# Designing a minibinder against a Rhodotorula stress-response A/B barrel protein

The target is a stress-response A/B barrel domain-containing protein from Rhodotorula, or possibly one domain of it.

Target sequence: MPPVYRVILVQYKADLDSEAKERIARGYLALAEQCKRDGQSYFTVGGGANISQEGLSGTTEQAFVVTFPSREDLDYFIRHDPVRAKYKEQIMPSFEELRVADFEENVFG

Starting binder: MTQTEREAIAYAAMLRLQEEASRQGKDPASPATKRAIRRHLLEVKGFTEAEVDRVMRLWFAFR

Predicted complex (target, then binder):
């Protein structure tokens, strides 16, 4: 079974300062340690500020990649993880726009 | 109240309604649950159609 990726592209509200944006981003990274399934961490996450200079990023300010061992782990993250659900509720008002894609590694159709 | 503060109220209500649906054995992301959420935001919380369209789009895009 191939791993599953979630890619998240973030634009924040215009009035957020850089300290708030970094705090939100680091809190999102911390979910990899805080979120448990049957007592175990079950995904990894990385991210960073958008450093693209080719004019192809739209309004994207930060990006994250979340890696799950399976579709079942992605489904648990989306539907059942209470730590992630609470953090999502906390940070959603800070976003102006979001783009999300979920995909299996090397599966295109 | 600012637009950001209004959106925070909407997101909190959506989470609560999804948790309630789950406790009742319902799918928190089903079309029926989404319709109930939309109705609640419009009729009980008094948000405009445009506000509801925006917050539901973002919330369910970043499920």
């Amino acid at each position: 079974m191939p791993p599953v990726y979630r890619v998240i592209l973030v634009q924040y509200k215009a009035d957020l300062d850089s300290e708030a944006k970094e705090r939100i981003a680091r809190g999102y990274l911390a979910l990899a340690e805080q979120c448990k399934r049957d007592g175990q961490s079950y995904f990894t996450v990385g991210g960073g500020a958008n450093i693209s200079q080719e004019g192809l990023s739209g309004t994207t300010e930060q990006a994250f990649v979340v890696t799950f061992p399976s579709r079942e782990d992605l489904d648990y993250f989306i539907r059942h993880d209470p730590v992630r659900a609470k953090y999502k509720e906390q940070i959603m008002p800070s976003f102006e726009e979001l783009r999300v894609a979920d995909f299996e590694e090397n599966v295109f159709g | 109240m600012t637009q950001t503060e209004r959106e925070a109220i909407a997101y909190a209500a959506m989470l609560r309604l999804q948790e309630e649906a789950s406790r009742q054995g319902k799918d928190p992301a089903s079309p029926a649950t989404k319709r109930a959420i939309r109705r609640h935001l419009l009729e009980v919380k008094g948000f405009t159609e445009a506000e509801v369209d925006r917050v539901m789009r973002l919330w369910f895009a970043f499920r």

Every structure and effect described here comes from comparing computer predictions, not from measurement.

## Helix 3 and the C-terminal tail

The first mutant is R54F. Arg54, in the binder's helix 3, forms salt bridges with the target's Glu96 and Glu97 and hydrogen bonds to the backbone of Phe95 and Glu96, while sitting near the like-charged Lys13. In terms of predicted binding, R54F is a big step backward from the incumbent, which for now is the starting design. The mutant has no reliable bound pose, so its contacts can't be read. Phenylalanine has neither a positive charge nor side-chain hydrogen-bond donors, which probably leaves this polar site unsatisfied.

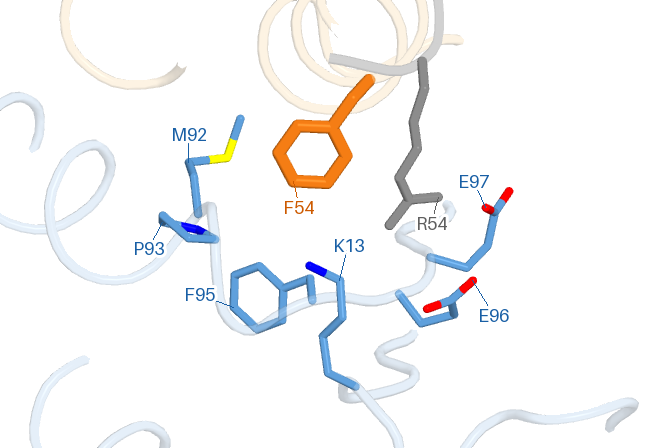
R54F beside the target's Lys13, Phe95, Glu96 and Glu97, with the old side chain in gray, the new one in orange and target residues in blue. Here and below, any dashes link polar atoms that lie close in one sampled model; the text follows the consensus of the predictions, so the two can differ.

W59E changes a helix 3 tryptophan that rests against the target's Lys88, Glu89 and Met92 and hydrogen bonds to Lys88 through its backbone. The predicted outcome is a large loss of binding, with no trustworthy placement on the target. Glutamate likely can't replace the broad ring that covers the methionine and the nonpolar stems of its neighbors, and it may also repel Glu89.

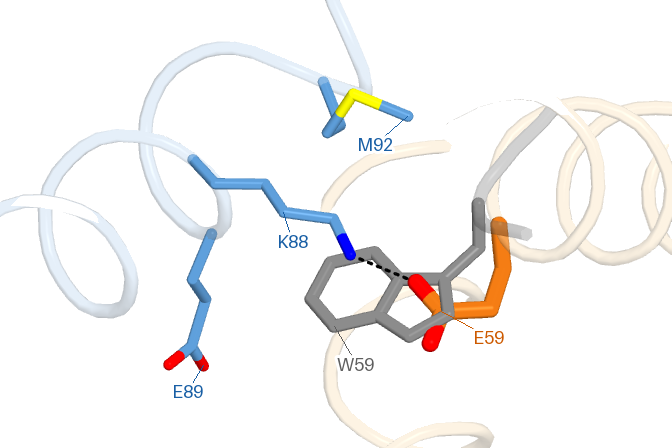
W59E with the target's Lys88, Glu89 and Met92.

A61V alters a helix 3 alanine that only grazes the target's Val100. So here's the deal with this mutant: it is predicted to bind much worse, and its docking is uncertain. So slight a contact doesn't explain the result. One possibility is that valine, which branches close to the backbone, distorts the end of the helix.

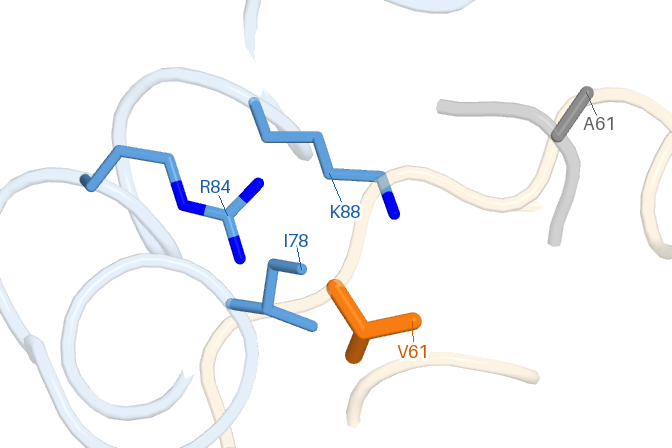
A61V laid onto the incumbent's pose, with the target's Ile78, Arg84 and Lys88.

F62Y adds a hydroxyl to a ring in the binder's tail. Phe62 nestles among the target's Ile8, Tyr28, Lys88, Met92, Phe95 and Leu98, and its backbone hydrogen bonds to Lys88. For predicted binding, F62Y is a major step down from the incumbent. No dependable complex emerges. The pocket is mostly hydrophobic, so I suspect the hydroxyl would have to shed its water without finding a partner.

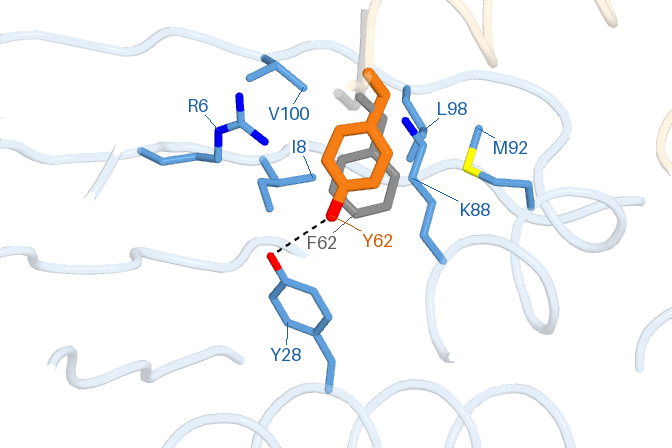
F62Y among the target's Arg6, Ile8, Tyr28, Lys88, Met92, Leu98 and Val100.

R54L puts leucine in place of the binder arginine that pairs with the target's Glu96 and Glu97. The modelled outcome is a steep loss of binding, and the pose is unresolved. Leucine is smaller than phenylalanine and suits a helix well, which suggests that missing polar bonds matter more here than the bulk of a ring.

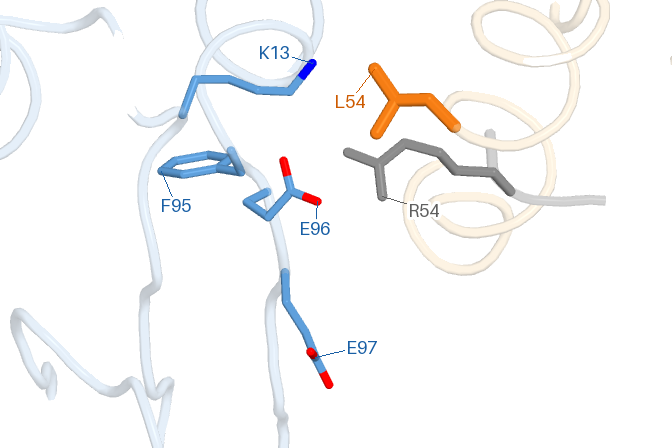
R54L with the target's Lys13, Phe95, Glu96 and Glu97.

L58R replaces a helix 3 leucine that leans on the target's Glu97. The deal with this mutant is that it's expected to bind far worse, with no settled position on the target. An arginine next to a glutamate sounds attractive, but the binder's Arg54 and Arg57 already pair with Glu97. Another may simply crowd positive charge together while giving up leucine's nonpolar fit.

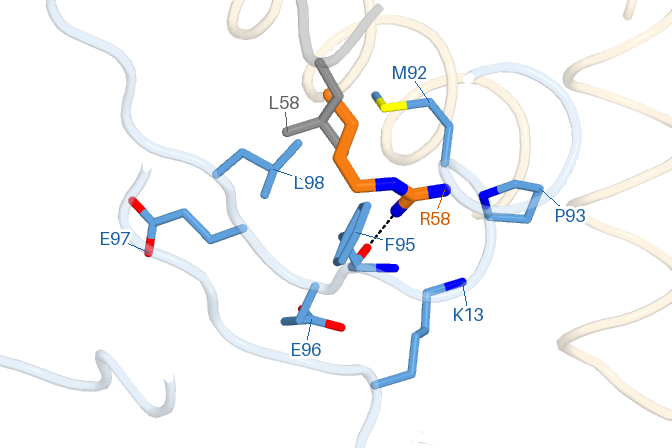
L58R with the target's Lys13, Met92, Phe95, Glu97 and Leu98.

## Where helices 1 and 3 meet the target

E7A trims away a glutamate in the binder's helix 1 that forms a salt bridge with the target's Lys13. In terms of computed binding, it falls far behind the incumbent and yields no credible pose. Alanine can't make that bridge. Since Lys13 also lies near the binder's Arg54, Glu7 may be doing a second job by offsetting those neighboring positive charges.

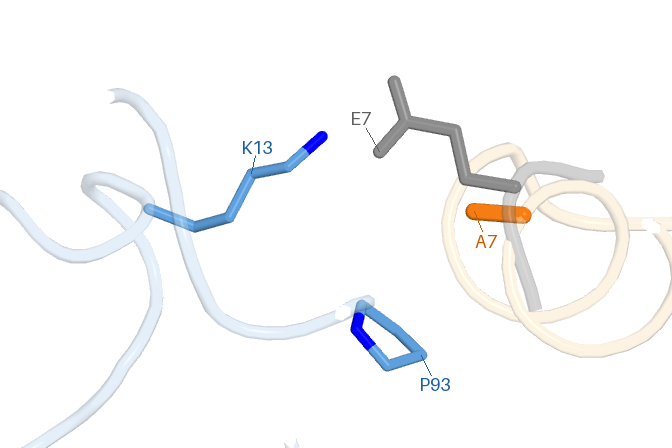
E7A with the target's Lys13 and Pro93.

R54Q swaps the binder's arginine for a neutral polar residue, at the site where it bonds to the target's Phe95 backbone, Glu96 and Glu97. The outcome is a large predicted loss of binding, again without a clear docking arrangement. Glutamine can donate hydrogen bonds, but it is shorter and uncharged. Polarity alone apparently can't stand in for arginine's reach and charge.

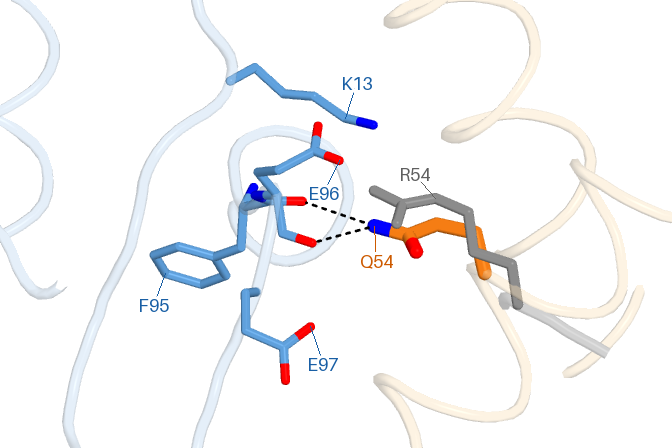
R54Q with the target's Lys13, Phe95, Glu96 and Glu97.

Y11L and R57Y come as a pair. Tyr11 in helix 1 lies against the target's Met92 and Pro93, while Arg57 in helix 3 makes a salt bridge with Glu97. Here's the deal with the double mutant: it is modelled to bind much more weakly and can't be placed reliably. It gives up both an aromatic surface and a charge pair, so either change, or both, could be responsible.

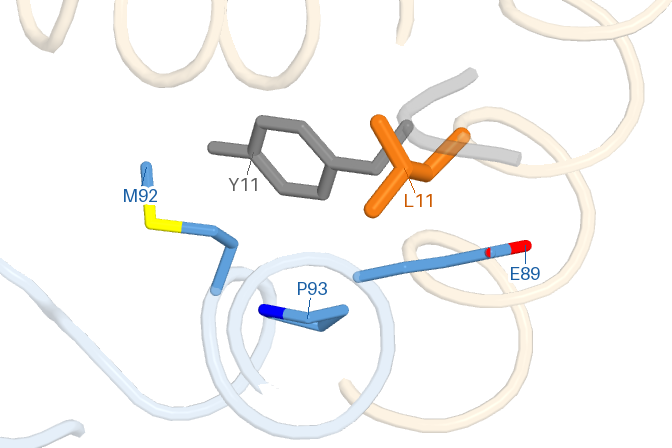
Y11L with the target's Glu89, Met92 and Pro93.

## The C-terminus and helix 3

R63Q changes the binder's last residue. Arg63 touches the target's Ile78 and hydrogen bonds to Arg84 through its backbone. In terms of predicted binding, R63Q is a large improvement, and this mutant becomes the incumbent.

Gln63 keeps both contacts and adds a backbone hydrogen bond to the target's Arg6. Elsewhere, the binder's Leu15 now also meets the target's Ala85. The likely reason is electrostatic: with the target's Arg6 and Arg84 close by, dropping a positive charge may let the tail settle in. The new bond uses the backbone, so losing arginine may matter more than gaining glutamine.

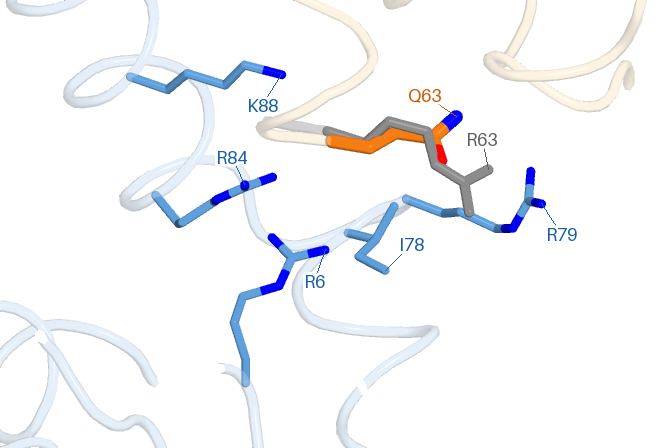
R63Q with the target's Arg6, Ile78, Arg79, Arg84 and Lys88.

R54F now returns on top of R63Q. The binder's Arg54 still has the same salt bridges to the target's Glu96 and Glu97 and the same hydrogen bonds to its backbone. The computed outcome is a severe loss of binding, with no convincing pose. The revised tail apparently can't make up for losing this polar anchor.

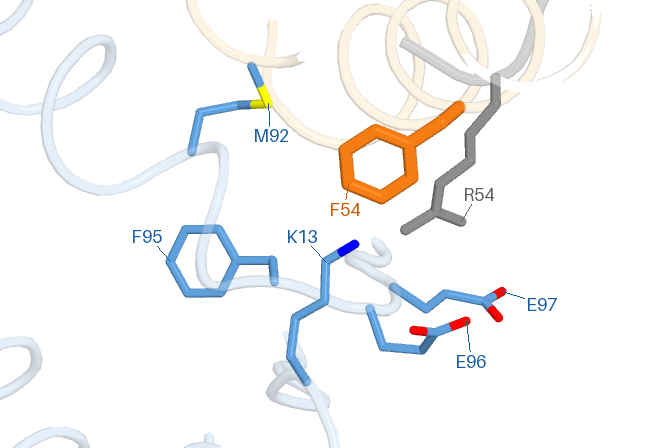
R54F in the Gln63 background, with the target's Lys13, Met92, Phe95, Glu96 and Glu97.

R54E with Q63Y alters two binder sites. Arg54 pairs with the target's Glu96 and Glu97, while Gln63 touches Ile78 and bonds through its backbone to Arg6 and Arg84. The deal here is that predicted binding is far worse, and the complex is poorly defined. A glutamate facing the target's glutamates should be repelled, and the other results at position 54 suggest R54E could be enough to explain this. Tyr63 can't be judged separately.

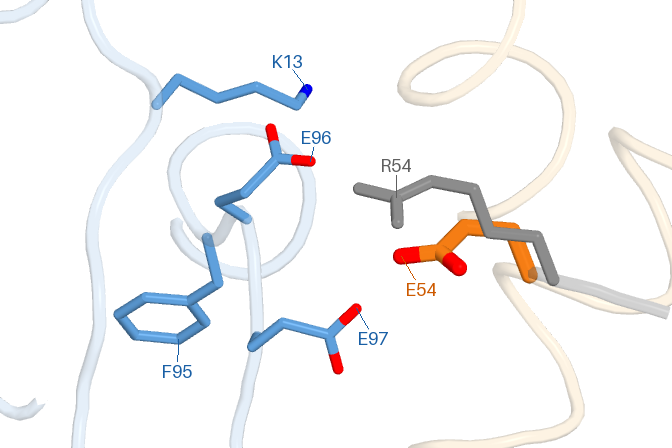
R54E laid onto the incumbent's pose, with the target's Lys13, Phe95, Glu96 and Glu97.

R54L with L58E replaces both the helix 3 arginine that bridges to the target's Glu96 and Glu97 and the leucine resting on Glu97. In terms of expected binding, the pair is a long step backward from the incumbent, leaving the pose in doubt. R54L was already very costly by itself in the starting design. Glu58 may add repulsion from Glu97, but this mutant doesn't isolate that effect.

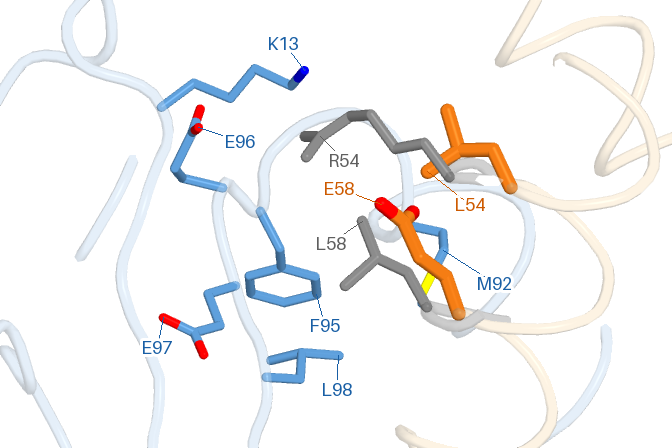
R54L and L58E with the target's Lys13, Met92, Phe95, Glu96, Glu97 and Leu98.

A61E puts a charge where the binder's alanine just brushes the target's Val100. The outcome is a sharp drop in predicted binding, with no well-supported pose. As with valine, the contacts offer no explanation. Both replacements are larger than alanine, so the turn from helix 3 into the tail may need something small.

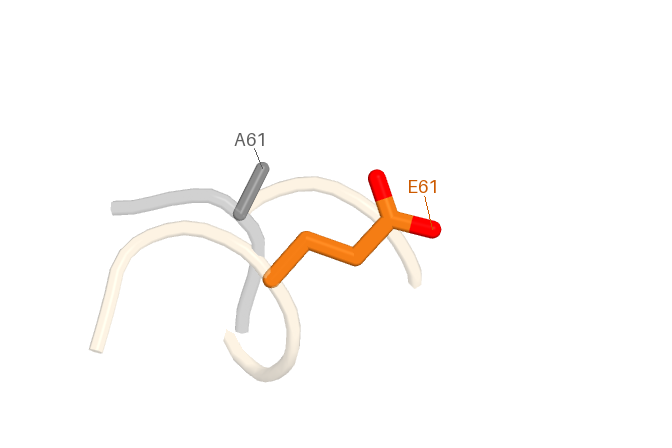
A61E, with no target residue close enough to be drawn.

## The hydrophobic pocket, helices and loops

F62W and Q63D change the tail together. The binder's Phe62 fills the pocket lined by the target's Ile8, Tyr28, Lys88, Met92, Phe95 and Leu98, and Gln63 contacts Ile78, Arg6 and Arg84. So here's the deal with this mutant: it is predicted to bind about the same, and the incumbent stays.

Trp62 reaches the target's Ile91 and Val100 and stops packing against Lys88, while retaining the backbone hydrogen bonds that Phe62 makes to Arg84 and Lys88 in the incumbent. Asp63 keeps Ile78 and Arg6 but loses its bond to Arg84. The changes could each be neutral, or they could cancel. Still, the pocket holds a larger ring here, which suggests that tyrosine's trouble was its hydroxyl rather than size alone.

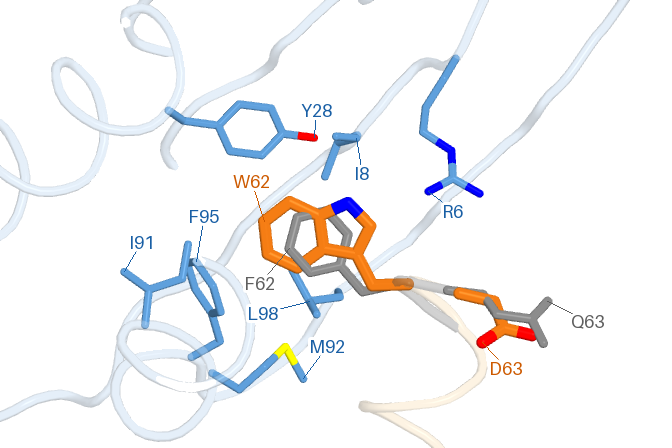
F62W and Q63D with the target's Arg6, Ile8, Tyr28, Ile91, Met92, Phe95 and Leu98.

E7Q with L58P involves the helix 1 glutamate paired with the target's Lys13 and the helix 3 leucine lying against Glu97. For modelled binding, this is a major retreat from the incumbent, and no firm pose is found. Glutamine removes the charge needed for the salt bridge, and proline tends to break a helix. Either is a plausible cause.

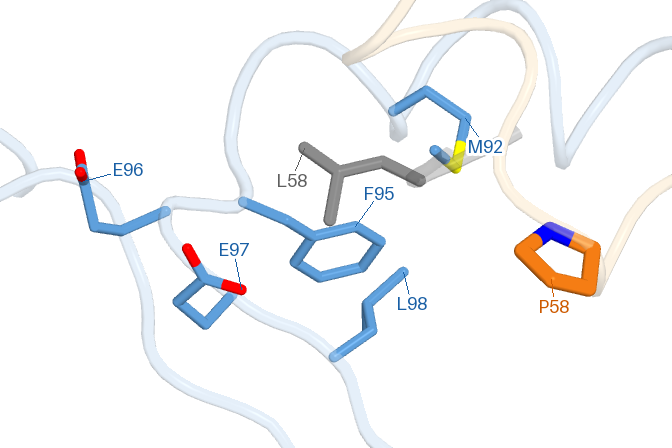
L58P laid onto the incumbent's pose, with the target's Met92, Phe95, Glu96, Glu97 and Leu98.

D27E and F47L both fall in binder loops. Asp27 forms a salt bridge with the target's Arg79, and Phe47 has no consistent contact with the target. The predicted outcome is a gain in binding, though a smaller one than with R63Q, and both changes are carried forward.

Glu27 keeps the bridge to Arg79, Leu47 stays off the interface, and the binder's Ala12 comes into contact with the target's Glu89. Glutamate's extra length may ease the bridge, or Leu47 may shift how the binder's helices sit together. Neither change is tested alone, so neither gets the credit.

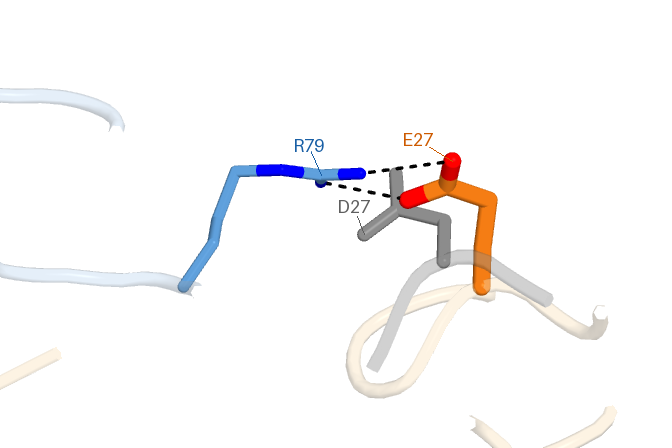
D27E with the target's Arg79.

## The whole interface

The best design overall carries D27E, F47L and R63Q. It has a confidently modelled interface and is predicted to bind far better than the starting design.

Final binder: MTQTEREAIAYAAMLRLQEEASRQGKEPASPATKRAIRRHLLEVKGLTEAEVDRVMRLWFAFQ

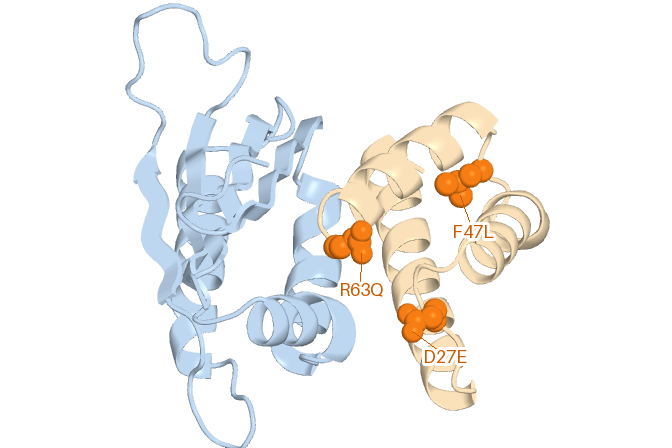
The final complex, with the target in pale blue, the binder in pale orange and the side chains that differ from the start as orange spheres.

So what does this target want? The predictions favor arginine at binder position 54, facing the target's Glu96 and Glu97, and glutamate at position 7, opposite Lys13. They also favor Trp59 over the target's Lys88, Glu89 and Met92, leucine at 58, alanine at 61, and an aromatic ring without a hydroxyl at 62. Phenylalanine fills that role, and tryptophan is tolerated alongside Asp63.

At position 63, near the target's Arg6 and Arg84, the predictions prefer glutamine to arginine. The best design also has an acidic residue at 27 for the target's Arg79, with Glu27 and Leu47 supported only as a pair. The binder's Tyr11 and Arg57 look worth keeping, though they too are only changed together.

The things to avoid, going by these predictions, are replacing Arg54, removing the charge at 7, adding charge at 58 or 59, enlarging Ala61, putting tyrosine at 62, and ending the binder with a positive side chain.